A minibinder for tubulin-specific chaperone A

We start with a helical binder of 64 residues, which sits with its third and fourth helices against tubulin-specific chaperone A from Endocarpon pusillum. However plausible they look, the structures and binding effects here are all computed, not measured.

The target: MEDLQELYATAKDEFEMAAEETEKKTVYAPEDREAAREALKLLKDTYEKSLKLSSPQIAEEIRGRVSQRIRELDNANTALEESAMEG

The starting design: EAEAAADLDEETLRALLEEMYEYEEILEENPGRNEGWRRAYRIYLRARADPRYILRFLRIIRRL

Predicted starting complex, target first:
Amino acid sequence: MEDLQELYATAKDEFEMAAEETEKKTVYAPEDREAAREALKLLKDTYEKSLKLSSPQIAEEIRGRVSQRIRELDNANTALEESAMEG
Amino acid sequence: EAEAAADLDEETLRALLEEMYEYEEILEENPGRNEGWRRAYRIYLRARADPRYILRFLRIIRRL
């Protein structure tokens, strides 16, 4: 659980940095979008592994606390990458 | 958050750069230690070239 919280915090911070650089059209925007994508992938992979390795009770707790946050961040990242293709 | 490094005067920027350089040896020894250190090194290199990112680097490294 604590590992997922750390991974989420990192992925969200990477997304926020990527969004700022993309909005400002800096030379760093592509690099930061890649980092955000990688952090999100690590979070998602770790979340799925945690569900498989945990007891049913613990897996339900993890799913309840984390799944919506991951889905929201994933949707936001997709929208950011789509907005960047227009520039 | 406070990415107002562009608003800092030259003397303050120099002091922050000196603090940032103190991390260089550790970062070069441990860039692959984990994802947190790899991220810190990426932003360190950026901040060395672009002072607008110094405060971002310091925020990241202080959390490790």
């Amino acid at each position: 659980m604590e590992d997922l919280q750390e991974l989420y915090a990192t992925a969200k911070d990477e997304f926020e940095m990527a969004a700022e650089e993309t909005e400002k059209k800096t030379v760093y925007a592509p690099e930061d979008r890649e980092a955000a994508r990688e952090a999100l992938k690590l979070l998602k992979d770790t979340y799925e592994k945690s569900l498989k390795l945990s007891s049913p009770q613990i897996a339900e707790e993890i799913r309840g606390r984390v799944s919506q946050r991951i889905r929201e961040l994933d949707n936001a990242n997709t929208a950011l990458e789509e907005s960047a293709m227009e520039g | 958050e406070a990415e107002a490094a562009a608003d800092l005067d030259e003397e303050t920027l120099r002091a922050l750069l000196e603090e940032m350089y103190e991390y260089e040896e550790i970062l070069e020894e441990n860039p692959g230690r984990n994802e947190g250190w790899r991220r810190a090194y990426r932003i360190y290199l950026r901040a060395r070239a672009d002072p607008r990112y110094i405060l971002r680097f310091l925020r990241i490294i202080r959390r490790l």

On binder helix 3, R39 forms salt bridges with target D13 and E14, R42 with target E14 and D32, and R46 with target E31 and D32. Target Y28 rests against binder R46 and Y53 and hydrogen-bonds to D50 in the binder's loop. On helix 4, Y53 hydrogen-bonds to target E21, R56 pairs with target E20 and E21, and R59 with target D13. This is our first baseline, the best design so far.

1. We swap in Y53H and R56W, and the variant is expected to reduce affinity. Histidine has less reach toward target E21 and Y28, and tryptophan cannot form salt bridges with target E20 and E21. No reliable pose emerges, and either swap could be responsible.

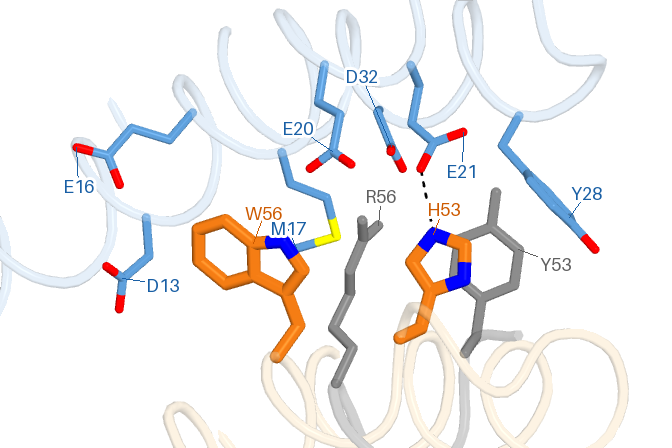
Y53H and R56W, with old side chains gray, new ones orange and target residues, including E20, E21 and Y28, blue. In every panel, a dashed line is a polar contact in that particular model; some don't hold up in repeat predictions, and the text doesn't count them.

2. With E35D and R56A, expected affinity is about unchanged. Alanine gives up target M17, E20 and E21, while D35 settles against target L7 and T10. Binder I43 now meets target M17, and R63 replaces R59 at target D13. These gains may offset the losses. We keep the baseline.

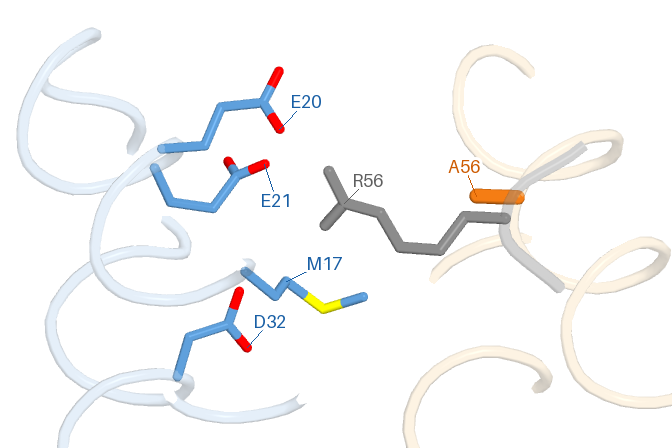
R56A beside target M17, E20 and E21.

3. R42L and R63N are expected to reduce affinity. The variant cannot be placed with confidence, so we reason from the old contacts. Binder R63 only grazes the target, which makes removing R42's charge from beside target E14 and D32 the likelier cause.

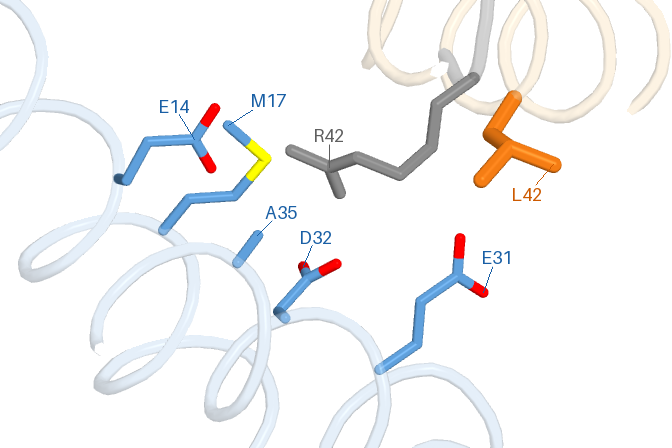
R42L among target E14, E31 and D32.

4. Next come E3I, E35Y and R46G, expected to reduce affinity sharply. The pose is uncertain. Glycine has no side chain to cover target Y28 or reach E31 and D32, a loss that may outweigh relieving the repulsion between binder E3 and target E20 and E21.

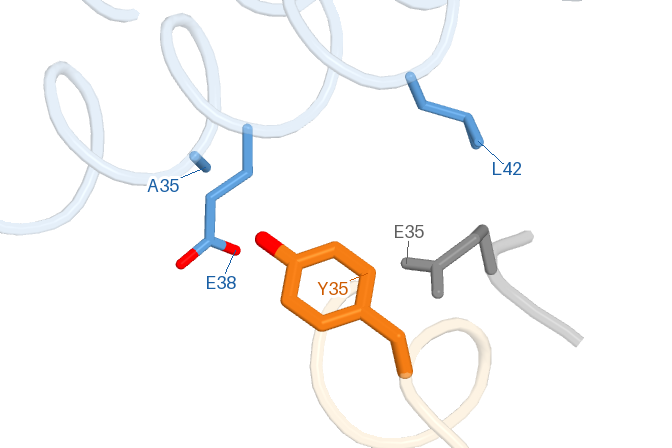
E35Y overlaid on the earlier pose, near target A35, E38 and L42.

5. Combining R42N with R46V is also expected to reduce affinity greatly. No dependable arrangement appears, plausibly because short, neutral side chains leave target E14, E31 and D32 short of positive partners.

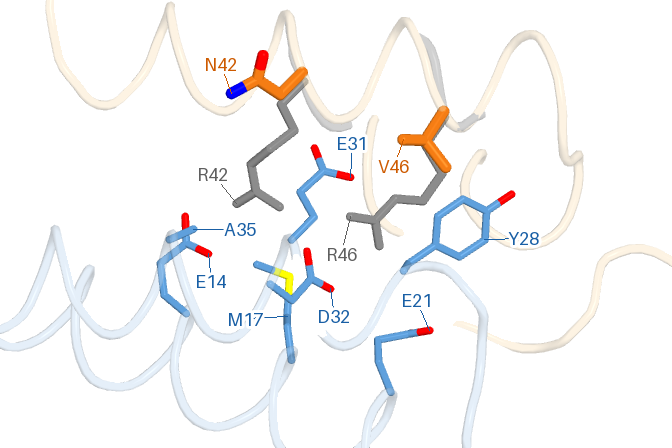
R42N and R46V overlaid on the earlier pose, with target E14, Y28, E31 and D32.

6. For E3H, D50Y and Y53R, we expect reduced affinity. The last two swaps replace the hydrogen-bond partners of target Y28 and E21. Arginine suits the local charge but may not reproduce a ring's packing, though without a trustworthy pose we cannot tell.

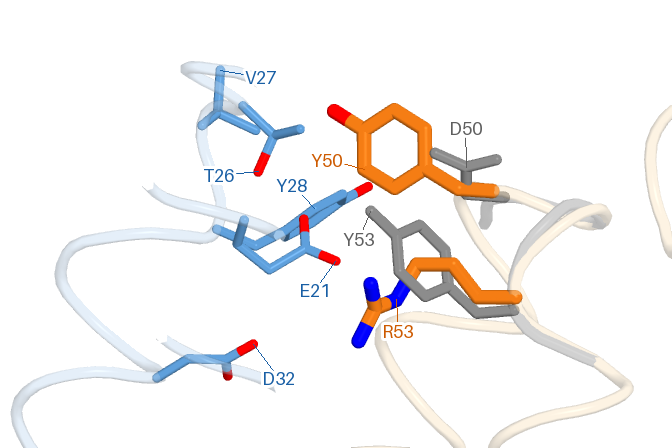
D50Y and Y53R overlaid on the earlier pose, near target E21, T26 and Y28.

7. Y53F, R59L and R63E bring a large expected reduction in affinity. Phenylalanine lacks the hydroxyl for bonding to target E21, leucine cannot pair with target D13, and glutamate could repel that same aspartate. All may contribute, and the pose is unresolved.

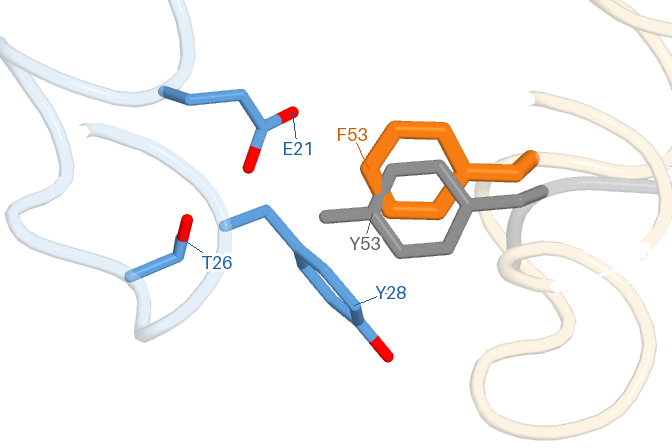
Y53F beside target E21, T26 and Y28.

8. Now take E35P and G36A, which are expected to enhance affinity greatly. Where E35 only brushes target L42, proline nestles against target L7 and L42, while A36 lightly touches target T10. Binder R38 gains a salt bridge to target E38, and I43 meets target M17, although R56 leaves that methionine and R59 loses target D13. Proline's nonpolar ring suits leucines, and alanine may steady the helix, but we cannot divide the credit. Both swaps enter the baseline.

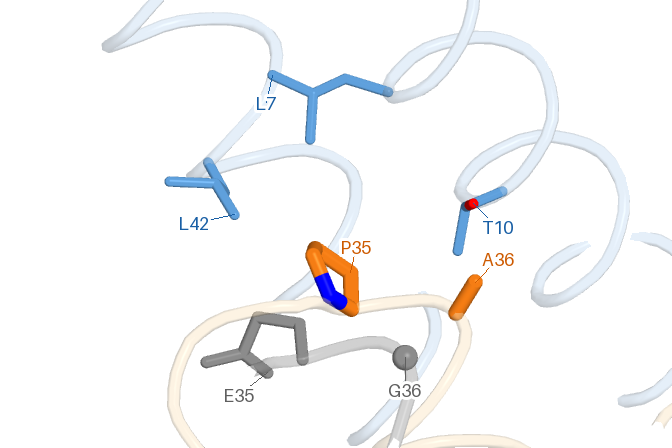
E35P and G36A with target L7, T10 and L42.

9. On this baseline, P35M, A36R and R46I are expected to reduce affinity steeply. No convincing pose remains. Isoleucine cannot keep the salt bridges to target E31 and D32, and the longer side chains at binder positions 35 and 36 may disturb the fit near the target's leucines.

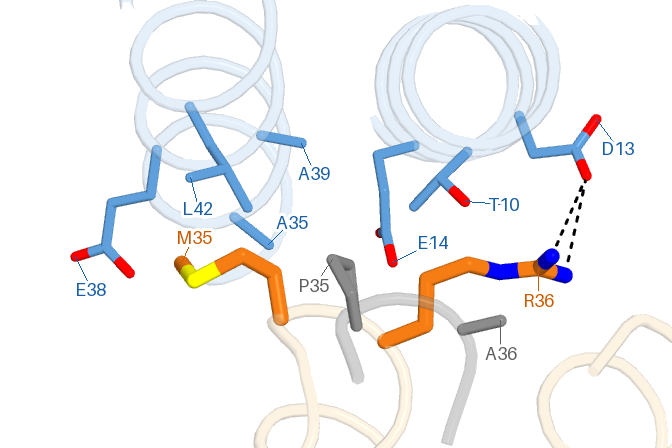
P35M and A36R near target T10, E14 and L42.

10. The pair R39L and I43L is expected to reduce affinity. Both leucines touch target M17, but position 39 loses its salt bridges to target D13 and E14. The bridges from binder R38 to target E38 and from R46 to target E31 also go. Nonpolar contact seems a poor substitute for charge here.

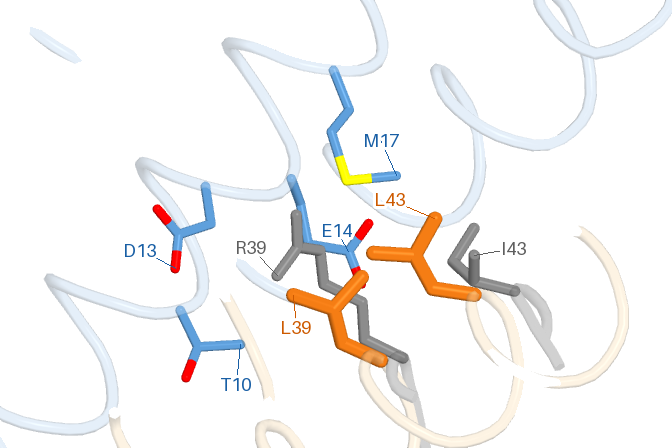
R39L and I43L facing target D13, E14 and M17.

11. With R38A, R39L and L45P, expected affinity is again reduced. A38 loses target E38, and L39 lies against target D13 and E14 without balancing their charge. P45 makes no lasting contact, but a proline this far into a helix may strain it. Binder D50 also loses its hydrogen bond to target Y28.

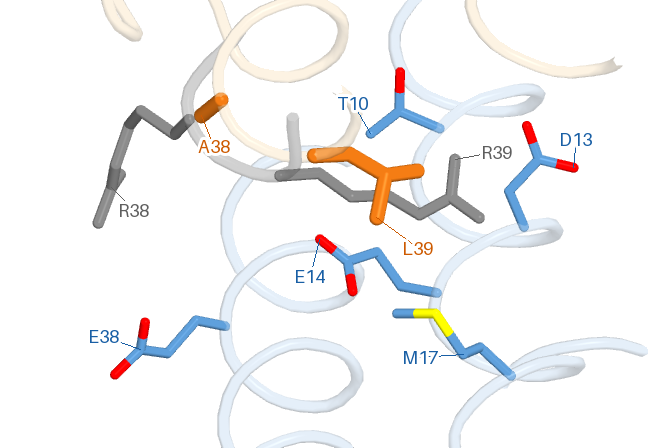
R38A and R39L with target D13, E14 and E38.

12. A36Y, R38Q and R46K are expected to reduce affinity substantially. Lysine keeps the charge but lacks arginine's flat, hydrogen-bonding tip, which may matter at target Y28, E31 and D32. With the placement in doubt, tyrosine's bulk or the loss of R38's charge could also contribute.

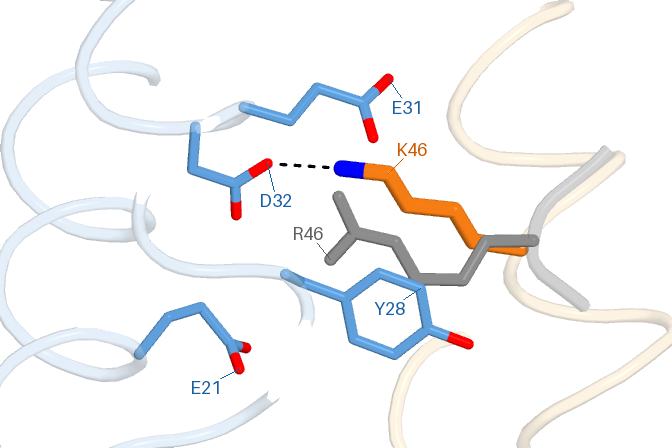
R46K among target Y28, E31 and D32.

13. When R39L comes with I60V, we expect greatly reduced affinity. The salt bridges to target D13 and E14 disappear from position 39, binder P35 leaves target L7 and L42, and R38 loses target E38. Position 60 has no stable contact before or after, so its part is unexplained.

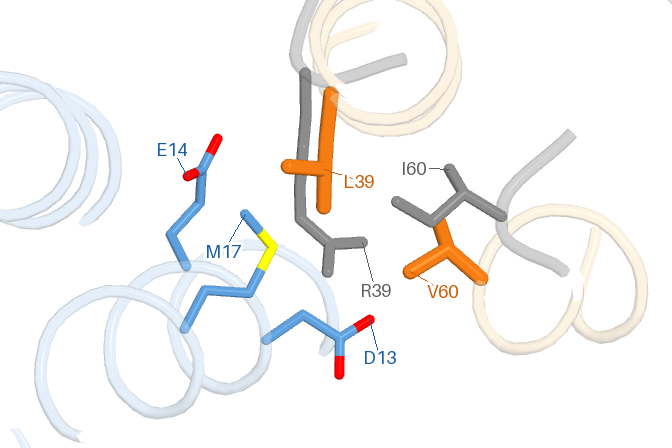
R39L and I60V with target D13, E14 and M17.

14. Together, R46D, D50Y and Y53N are expected to reduce affinity severely. The binder adopts another pose, with Y50 and N53 at target E6 and D46 disengaged. Repulsion between the new aspartate and target E31 and D32 may help dislodge it.

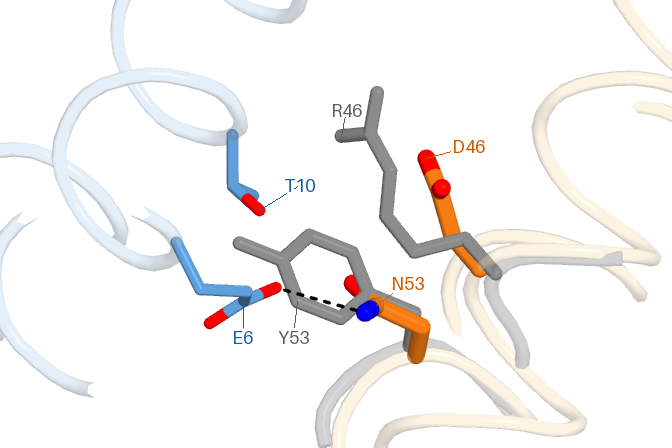
R46D and Y53N, with the earlier binder overlaid on the variant's pose, and target E6 and T10.

15. E1S, L17R and E22R are expected to enhance affinity. None of the new residues holds a target contact. Binder R56 regains target M17, while R38 and R42 lose salt bridges to target E38 and E31, respectively, so contacts offer no clear explanation. Removing a negative charge near target E20 and making the binder more positive overall may suit this acidic surface. All three swaps join the baseline.

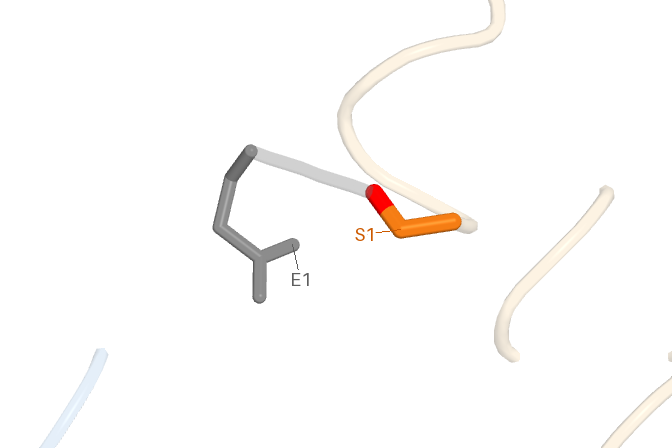
E1S, with the earlier binder overlaid on the variant's pose and no target residue near enough to draw.

16. I43F with R46K is expected to reduce affinity markedly. Phenylalanine may crowd target M17, and lysine may again fit poorly at target Y28, E31 and D32. We have no firm pose, and neither swap is tested alone.

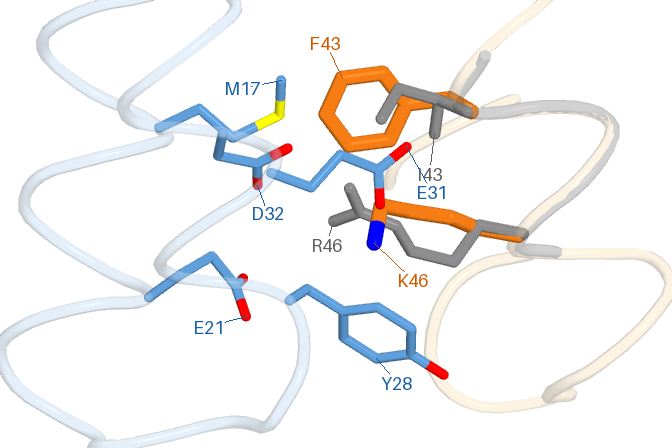
I43F and R46K overlaid on the earlier pose, with target M17, Y28, E31 and D32.

The best design overall is variant 15. It carries E1S, L17R, E22R, E35P and G36A, which together are expected to enhance affinity greatly over the start, and its interface is predicted with confidence.

Its sequence: SAEAAADLDEETLRALREEMYRYEEILEENPGRNPAWRRAYRIYLRARADPRYILRFLRIIRRL

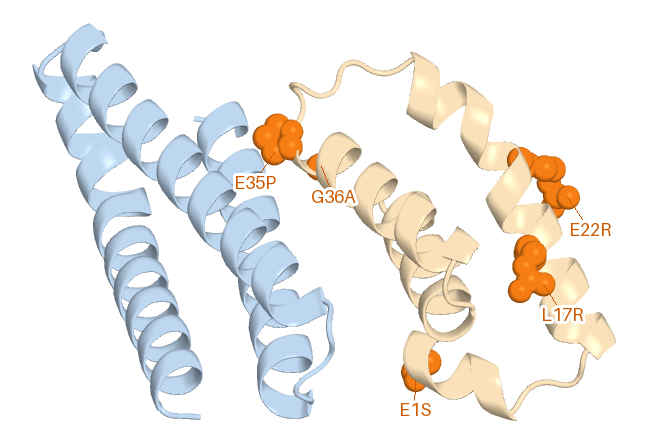
The final complex, with the target pale blue, the binder pale orange and side chains changed from the start as orange spheres.

So what does this target want? The predictions favor arginines along binder helix 3: R39 for target D13 and E14, R42 for target E14 and D32, and R46 for target Y28, E31 and D32. Every variant that replaces one of them has lower expected affinity, and far lower whenever R46 goes, even for lysine, although other swaps always come along.

Around that core, the predictions favor nonpolar side chains, with P35, accompanied by A36, against target L7, T10 and L42, and I43 against target M17. They also favor keeping the hydrogen bonds from binder D50 and Y53 to target Y28 and E21, and perhaps a more positive binder overall. R56 appears more negotiable, and either R59 or R63 can pair with target D13. The changes to avoid, on these predictions, are neutralizing or shortening the core arginines, giving up the tyrosine at 53, and pointing acidic side chains at an already acidic target.